The target was an RNA-binding S4 domain-containing protein from Actinomycetota, and the sequence used may represent just one domain of it. The site combined a hydrophobic patch, exposed loop backbone and a cluster of acidic side chains.

Target sequence: MTSEPVIEVPIHDDAIRLGQLLKLSGVVEDGAEARELIQTGRVSVDGEVETRRAHQVAPGSRVELPGVVLTVVHAGTES

Starting binder, a nanobody: QVQLVESGGGLVQPGRSLRLSCAASGYDVSVLTRAWYRQAPGKQRELVASISLYGSTKYADSVKGRFTISRDNGKNTVYLQMNSLKPEDTAVYYCNVRHTEYWGQGTQVTVSS

Predicted starting complex, target first:
């Protein structure tokens, strides 16, 4: 029905581990909750279920969780 | 912009209950972890309870079994049910969106006979 909320998550590096992304997003309480969601197959990265919390996610990816979508963006660094 | 409005505080006798509410408005933060903190005069602010989008909760040891945090995703509101209140629970209670600087103005809870 209605689309889920989309949270933009800026990262400073070229990638972030999936478990750390969930913690940084603010939708989970802690690393244990992040691990639970990932390892039970409730998280998709770019349309495919990912069960490894160390999976690297780069800017431009969409990460789907129950009730929310995360979009990873670069924090906007230039030198 | 995000605004957090706490309500439900007051003066009550020991052993009574209060229910605090934290309504969020302005920016949609309904999916973010919300927390209740409290600060008594002359003391540091301390975490009381927090709840994630998925219902995972944490509580300070001093309130376990007496306080219950809950959320109503449809109203973008988080509640703190405070049962068996003690004088030690007297403080200003603040709502916070975890990992942000968004804080409410606070609501006073006073437990005194």
């Amino acid at each position: 029905m209605t689309s889920e909320p989309v949270i933009e998550v800026p990262i400073h590096d070229d990638a972030i581990r999936l478990g750390q992304l969930l913690k940084l997003s603010g939708v989970v309480e802690d690393g244990a909750e992040a691990r639970e969601l990932i390892q039970t197959g409730r998280v998709s990265v770019d349309g495919e279920v990912e069960t490894r919390r160390a999976h690297q996610v780069a800017p431009g990816s969409r990460v789907e969780l129950p009730g929310v979508v995360l979009t990873v963006v670069h924090a906007g660094t230039e030198s | 912009q995000v605004q957090l409005v706490e309500s439900g505080g007051g003066l009550v006798q020991p052993g009574r209950s209060l229910r605090l509410s934290c309504a969020a408005s302005g920016y949609d933060v309904s999916v973010l972890t919300r927390a209740w903190y409290r600060q008594a005069p002359g003391k540091q602010r301390e975490l009381v309870a927090s709840i994630s989008l998925y219902g995972s909760t944490k509580y300070a040891d001093s309130v376990k079994g007496r306080f219950t945090i809950s959320r109503d995703n449809g109203k973008n509101t988080v509640y703190l049910q405070m049962n068996s209140l003690k004088p030690e629970d007297t403080a200003v209670y603040y709502c916070n969106v975890r990992h942000t600087e968004y804080w409410g103005q606070g609501t006073q809870v006073t437990v005194s006979s």

Numbering runs sequentially along each chain, without an antibody scheme. On the target, the loop from G26 to D30 ran through the site. P5, I7, V27, V28, L37, L65, P66 and V68 supplied nonpolar surface, while E29, D30 and the helix residue E33 supplied negative charge.

All the structures here were modeled, and every effect on binding is an estimate that no experiment has tested. We will compare each mutant with the reference, meaning the best design up to that point, from which it was made.

## Mutant 1: Y54W

Y54W, in the binder's CDR2, was predicted to weaken binding. The tyrosine had rested against target V28, E33, L37 and P66 and hydrogen-bonded to the backbone of P66. With tryptophan, the binder could not be placed reliably. The larger ring, which lacks the hydroxyl, may have been unable to reproduce that fit.

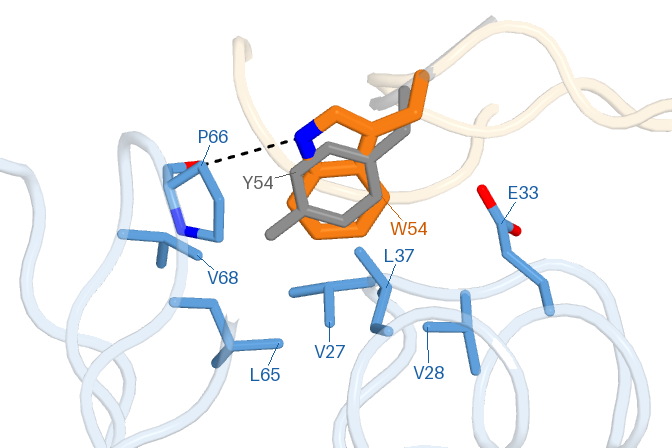
Y54W near target V28, E33, L37 and P66, with the old side chain gray, the new one orange and target residues blue. The close-ups each come from a single predicted structure, whose polar contacts are dashed; the discussion ignores those that don't recur across predictions.

## Mutant 2: S52L and Y54K

Together, S52L and Y54K scored far below the reference. Binder S52 had touched target V28 and E29 and hydrogen-bonded to E33. Leucine cannot make that side-chain bond, and lysine lacks the flat ring of Y54. Either loss could have mattered, but there was no dependable structure to tell them apart.

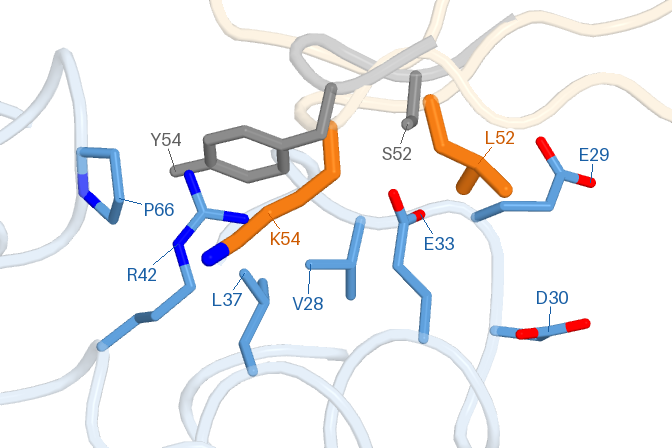
S52L and Y54K laid onto the reference pose, near target V28, E29, E33, L37 and P66.

## Mutant 3: L32F and S52K

Pairing L32F in CDR1 with S52K was predicted to diminish binding sharply. Binder L32 had lain against target G26, and the mutant's own contacts were uncertain. We might expect a lysine to suit target E29 and E33, but its length may have been a problem where a small serine had fitted. The bulkier phenylalanine could also have contributed.

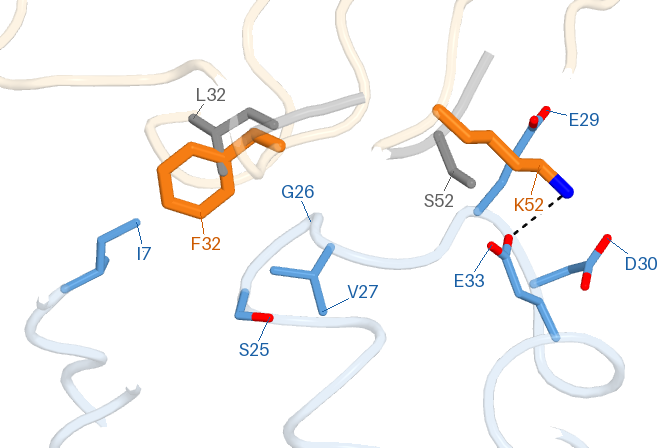
L32F and S52K near target I7, G26, E29 and E33.

## Mutant 4: L32I and S52G

The combination of L32I and S52G scored below the reference. Isoleucine moved the side-chain branch closer to the binder's backbone, beside target G26, while glycine removed the hydroxyl that had bonded to target E33. No clear binding arrangement emerged, so both remained only possible causes.

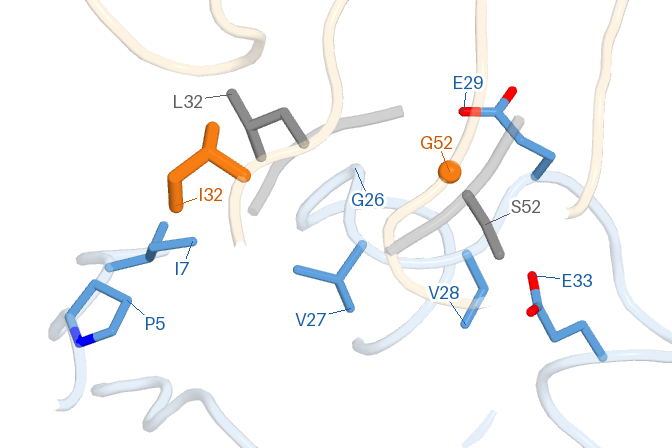
L32I and S52G near target G26, V28, E29 and E33.

## Mutant 5: T33V

The CDR1 substitution T33V was predicted to strengthen binding, and this mutant became the reference. Threonine had hydrogen-bonded through its side chain to the backbone of target G26 and V28. Valine gave up those bonds, kept the backbone-to-backbone bond with G26 and settled against V28. Nearby, binder S52 lost its packing against target E29.

Why would removing hydrogen bonds help? A hydroxyl must shed water to enter an interface, and its new bonds do not always repay that cost. A nonpolar group of similar size plausibly suited the surface of V28 better.

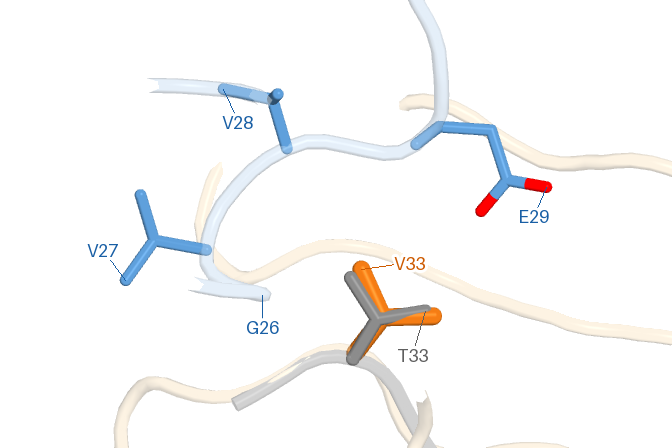
T33V beside target G26, V27, V28 and E29.

## Mutant 6: S56D

S56D, in CDR2, was predicted to diminish binding. Serine had sat against target E33. Aspartate touched both E29 and E33, but brought its negative charge close to target D30 and E33, making repulsion the likely explanation. Binder L32 also lost a contact with target I7.

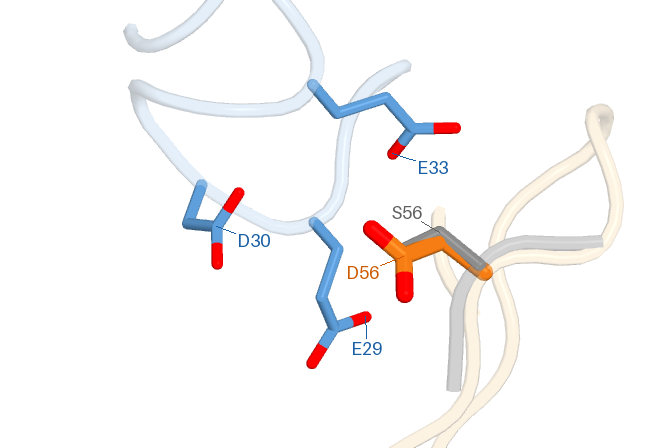
S56D beside target E29, D30 and E33.

## Mutant 7: V33T and E101D

With V33T and the CDR3 substitution E101D, the design scored below the reference. The restored threonine again traded packing against target V28 for hydrogen bonds to the backbone of G26 and V28. Binder S52 and Y54 picked up contacts with target E29 and V28, respectively. Binder position 101 had no lasting target contact in either form, so the reversal at 33 was the likelier cause, in agreement with mutant 5.

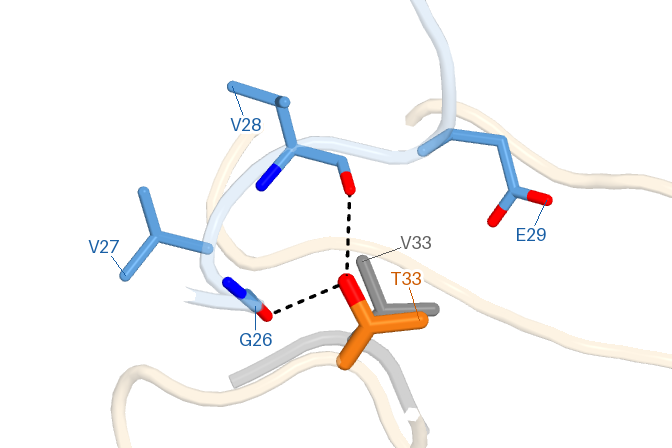
V33T beside target G26, V27, V28 and E29.

## Mutant 8: D28G and I51T

D28G in CDR1 and I51T in CDR2 were together predicted to boost binding, and both were carried forward. Neither position made much contact. Binder D28 had grazed target P5, V6 and I7, and glycine grazed P5 and I7, while position 51 only brushed target E29 before and after.

The clearer changes were among their neighbors. Binder Y27 gained a hydrogen bond to the backbone of target V6, and Y54 gained packing against target V27 and V28, although binder V31 lost contact with I7. Glycine's flexibility may have let CDR1 settle differently, but neither substitution was tested alone.

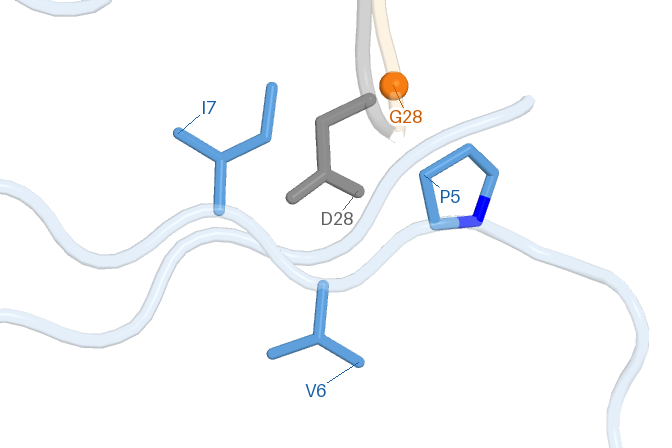
D28G near target P5, V6 and I7.

## Mutant 9: Y27M and Y54L

Replacing two tyrosines, through Y27M and Y54L, was predicted to weaken binding greatly. In the reference, binder Y27 lay against target P5 and bonded to the V6 backbone. Binder Y54 nestled among target V27, V28, E33, L37, L65 and P66 and bonded to the P66 backbone. The mutant had no trustworthy placement, which suggested that hydrophobic character alone was insufficient at one or both positions.

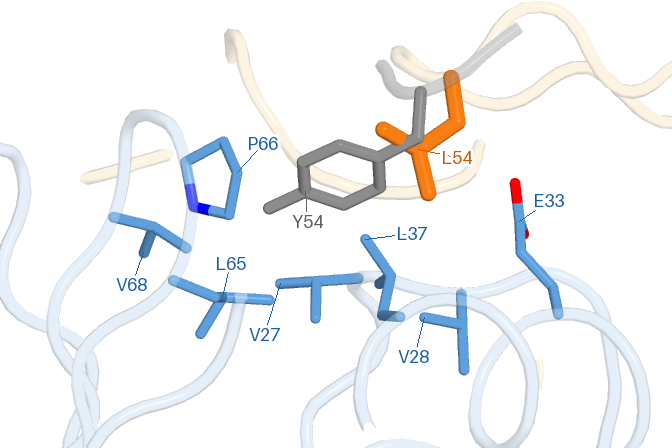
Y54L among target V27, V28, L37, L65 and P66.

## Mutant 10: S56R

S56R scored about level with the reference and was not kept. Serine had touched target E29 and E33, with its backbone hydrogen-bonded to E33. Arginine retained the packing and reached target D30 to form a salt bridge, but the backbone bond disappeared, as did the contact between binder Y54 and target V27. The gains and losses may simply have canceled.

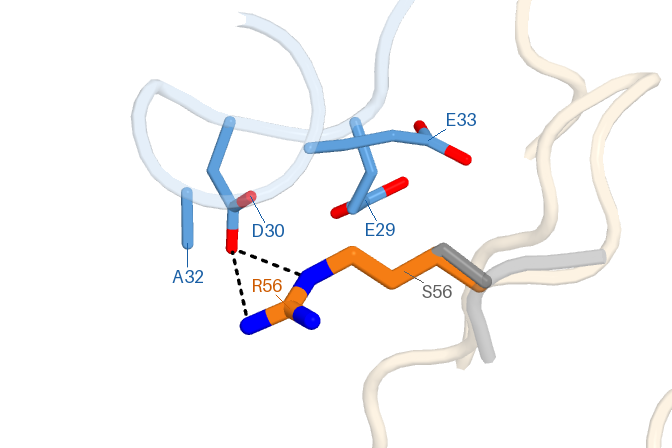
S56R beside target E29, D30, A32 and E33.

## Mutant 11: Y54R

On its own, Y54R was predicted to diminish binding severely. It put a flexible, charged side chain where a ring had fitted among target V28, L37, L65 and P66. The arginine's contacts could not be established, but the nearby negative charge of target E33 apparently did not compensate for losing the tyrosine.

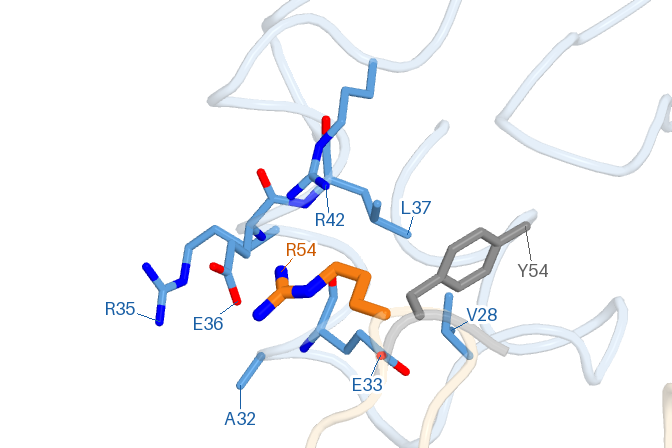
Y54R laid onto the reference pose, near target V28, E33, E36 and L37.

## Mutant 12: E101P

E101P left predicted binding essentially unchanged, so the reference stayed as it was. Neither glutamate nor proline engaged the target consistently from this CDR3 position. That probably explains why removing a charge and restricting the backbone mattered so little.

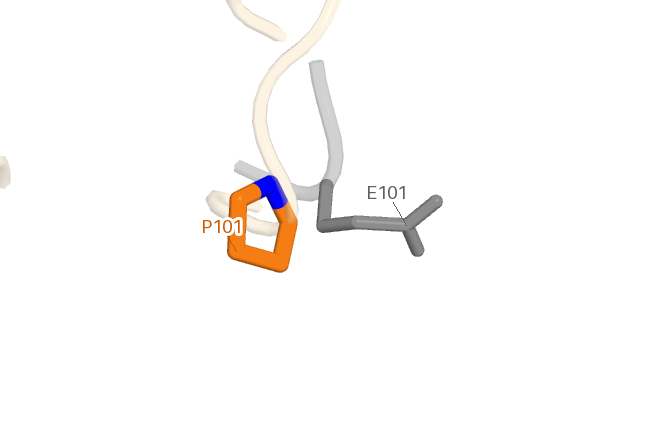
E101P, with no target residue close enough to be drawn.

## Mutant 13: Y27F and L32I

Y27F combined with L32I scored far below the reference. Phenylalanine kept the ring that had met target P5 but lacked the hydroxyl, the likely partner of the V6 backbone. Isoleucine reshaped the side chain next to target G26. The complex was too uncertain to interpret, and because L32I had also appeared in the unfavorable mutant 4, the missing hydroxyl could not be singled out.

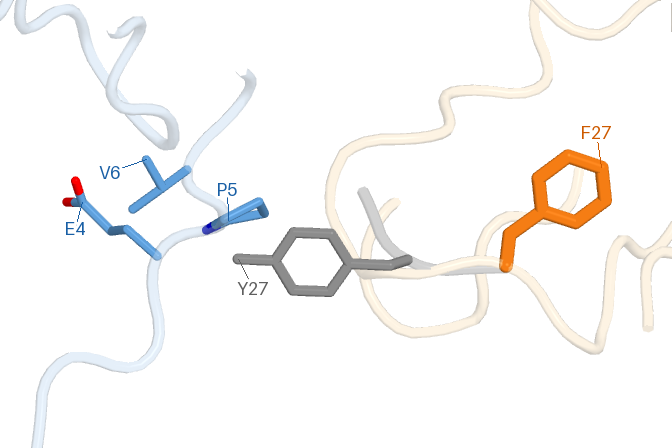
Y27F laid onto the reference pose, near target E4, P5 and V6.

## Mutant 14: L32K and T100S

L32K with the CDR3 substitution T100S was predicted to strengthen binding, giving a new reference. Lysine preserved leucine's contact with target G26 and also reached I7. Its long hydrocarbon stem can pack against nonpolar surface while the charged tip stays in water, which may have happened here. Binder position 100 had no persistent target contact before or after, although its contribution could not be separated from that of L32K.

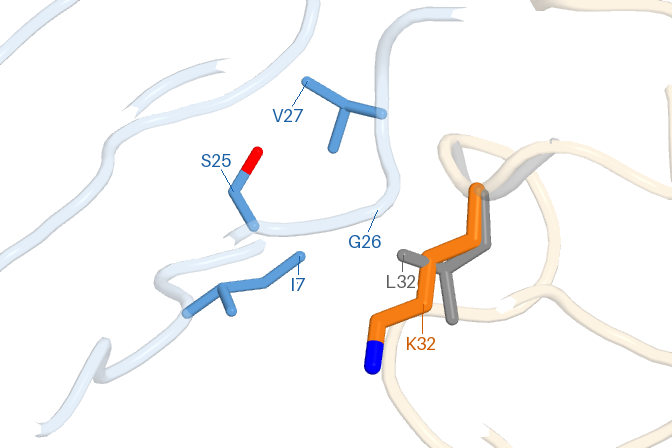
L32K beside target I7, S25, G26 and V27.

## Mutant 15: Y27I and S52V

Y27I and S52V were jointly predicted to weaken binding substantially. Binder Y27 had hydrogen-bonded to the backbone of target V6, and S52 to target E33. Both replacements were branched, nonpolar side chains incapable of such bonds. That offered a reasonable explanation, though no reliable model of the complex supported it.

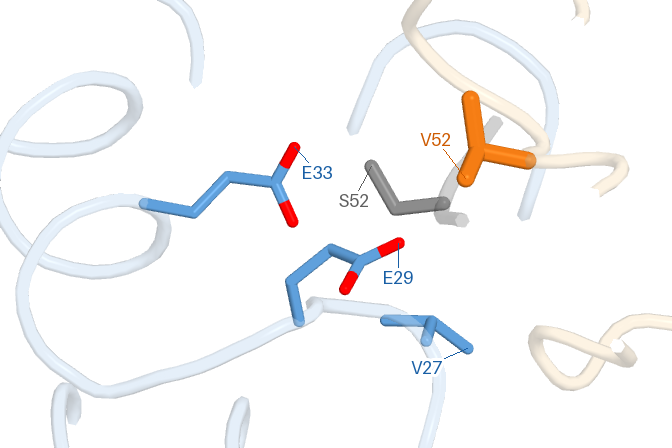
S52V near target V27, E29 and E33.

## Mutant 16: S52D

The single substitution S52D scored far below the reference. Serine had donated a hydrogen bond to target E33, whereas aspartate normally cannot donate one and would bring another negative charge near E29 and E33. The binder's placement was unresolved, but a lost bond compounded by repulsion seemed likely.

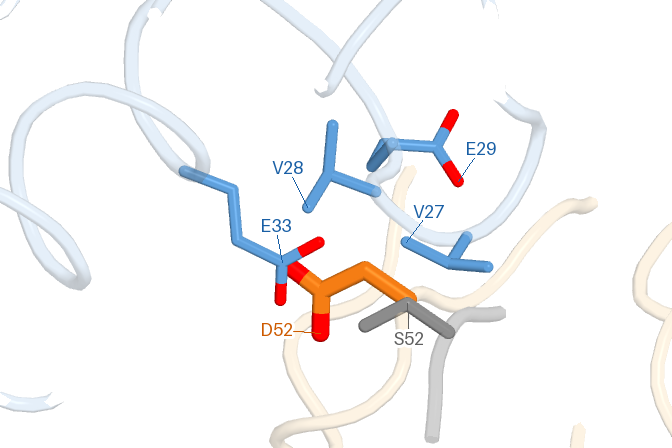
S52D laid onto the reference pose, near target V28, E29 and E33.

## Mutant 17: Y27D and S52N

Introducing Y27D with S52N was predicted to diminish binding greatly. Aspartate removed the binder ring that had rested on target P5. Asparagine could in principle still donate a hydrogen bond to target E33, but with a different reach and geometry from serine. Without a convincing structure, the loss could not be assigned to either.

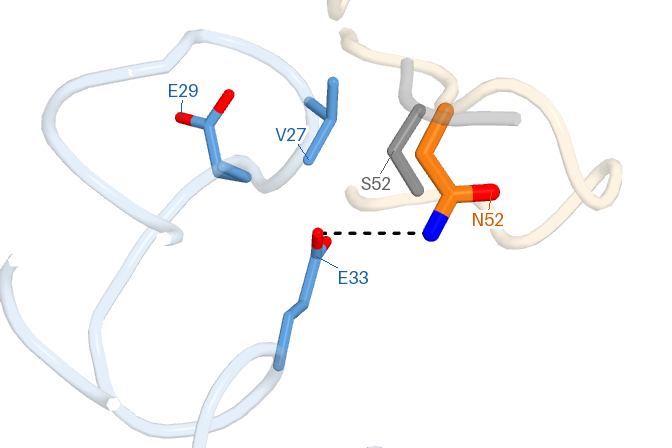
S52N near target V27, E29 and E33.

## Mutant 18: T51N and S52F

The mutant carrying T51N and S52F scored far below the reference. Binder T51 had made only glancing contact with target E29, while S52 had bonded to E33. A large ring in place of that small hydroxyl was the more obvious suspect, although the new contacts were uncertain and T51N could have disturbed CDR2.

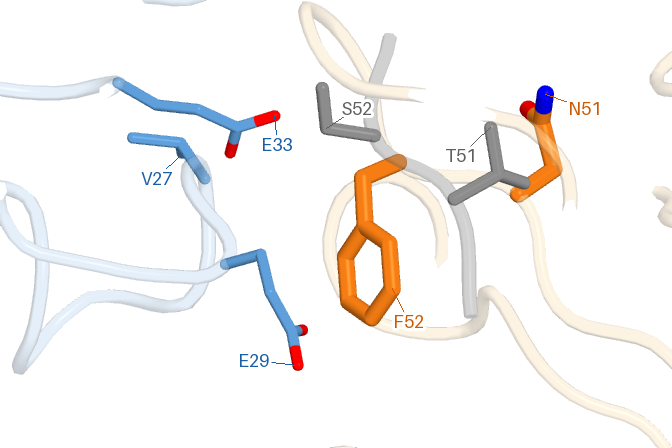
T51N and S52F near target V27, E29 and E33.

## What this target wants from a binder

The best design was mutant 14, which scored far above the starting nanobody and carried D28G, L32K, T33V, I51T and T100S.

Final sequence: QVQLVESGGGLVQPGRSLRLSCAASGYGVSVKVRAWYRQAPGKQRELVASTSLYGSTKYADSVKGRFTISRDNGKNTVYLQMNSLKPEDTAVYYCNVRHSEYWGQGTQVTVSS

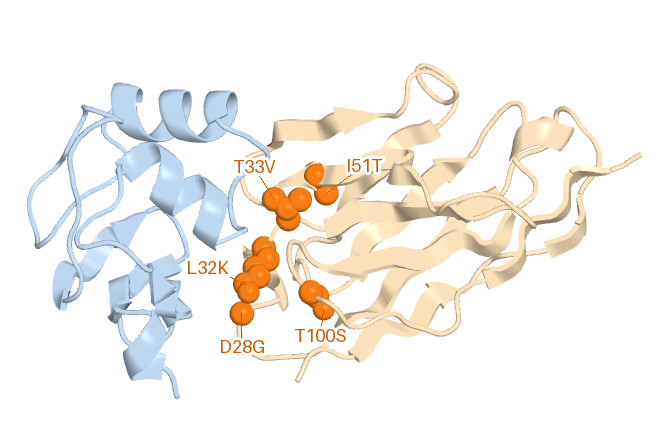
The final complex, with the target pale blue, the binder pale orange and the side chains that differ from the start shown as orange spheres.

Its interface was modeled with confidence and drew on all three CDRs. In CDR1, the predictions favored valine over threonine at binder position 33, where the backbone bonded to target G26 and the side chain met V28 and E29. Binder V31 covered target P5 and V68, and K32 lay against I7 and G26. Tyrosine appeared suited to position 27, touching target P5 and bonding to the V6 backbone, although it was only ever replaced alongside another residue. Likewise, binder G28 and K32 were each favored as part of a pair.

In CDR2, the predictions favored tyrosine at 54 for the hydrophobic patch and a small hydrogen-bond donor, serine, at 52 for target E33. Every mutant that altered either scored below its reference, though many carried a second substitution. Around them, binder S50 hydrogen-bonded to target E29 and K58 formed a salt bridge with D30. From CDR3, R98 formed a salt bridge with target E29, and H99 bonded to the L24 backbone. These supporting residues were never varied.

The predictions argued against acidic side chains at binder positions 52 and 56, against added bulk at 52 and against giving up either interface tyrosine. Extra positive charge was no automatic gain, since arginine made little difference at 56 and was strongly disfavored at 54. They favored side chains that fitted the target's nonpolar surface while preserving well-placed bonds to its backbone and acidic residues.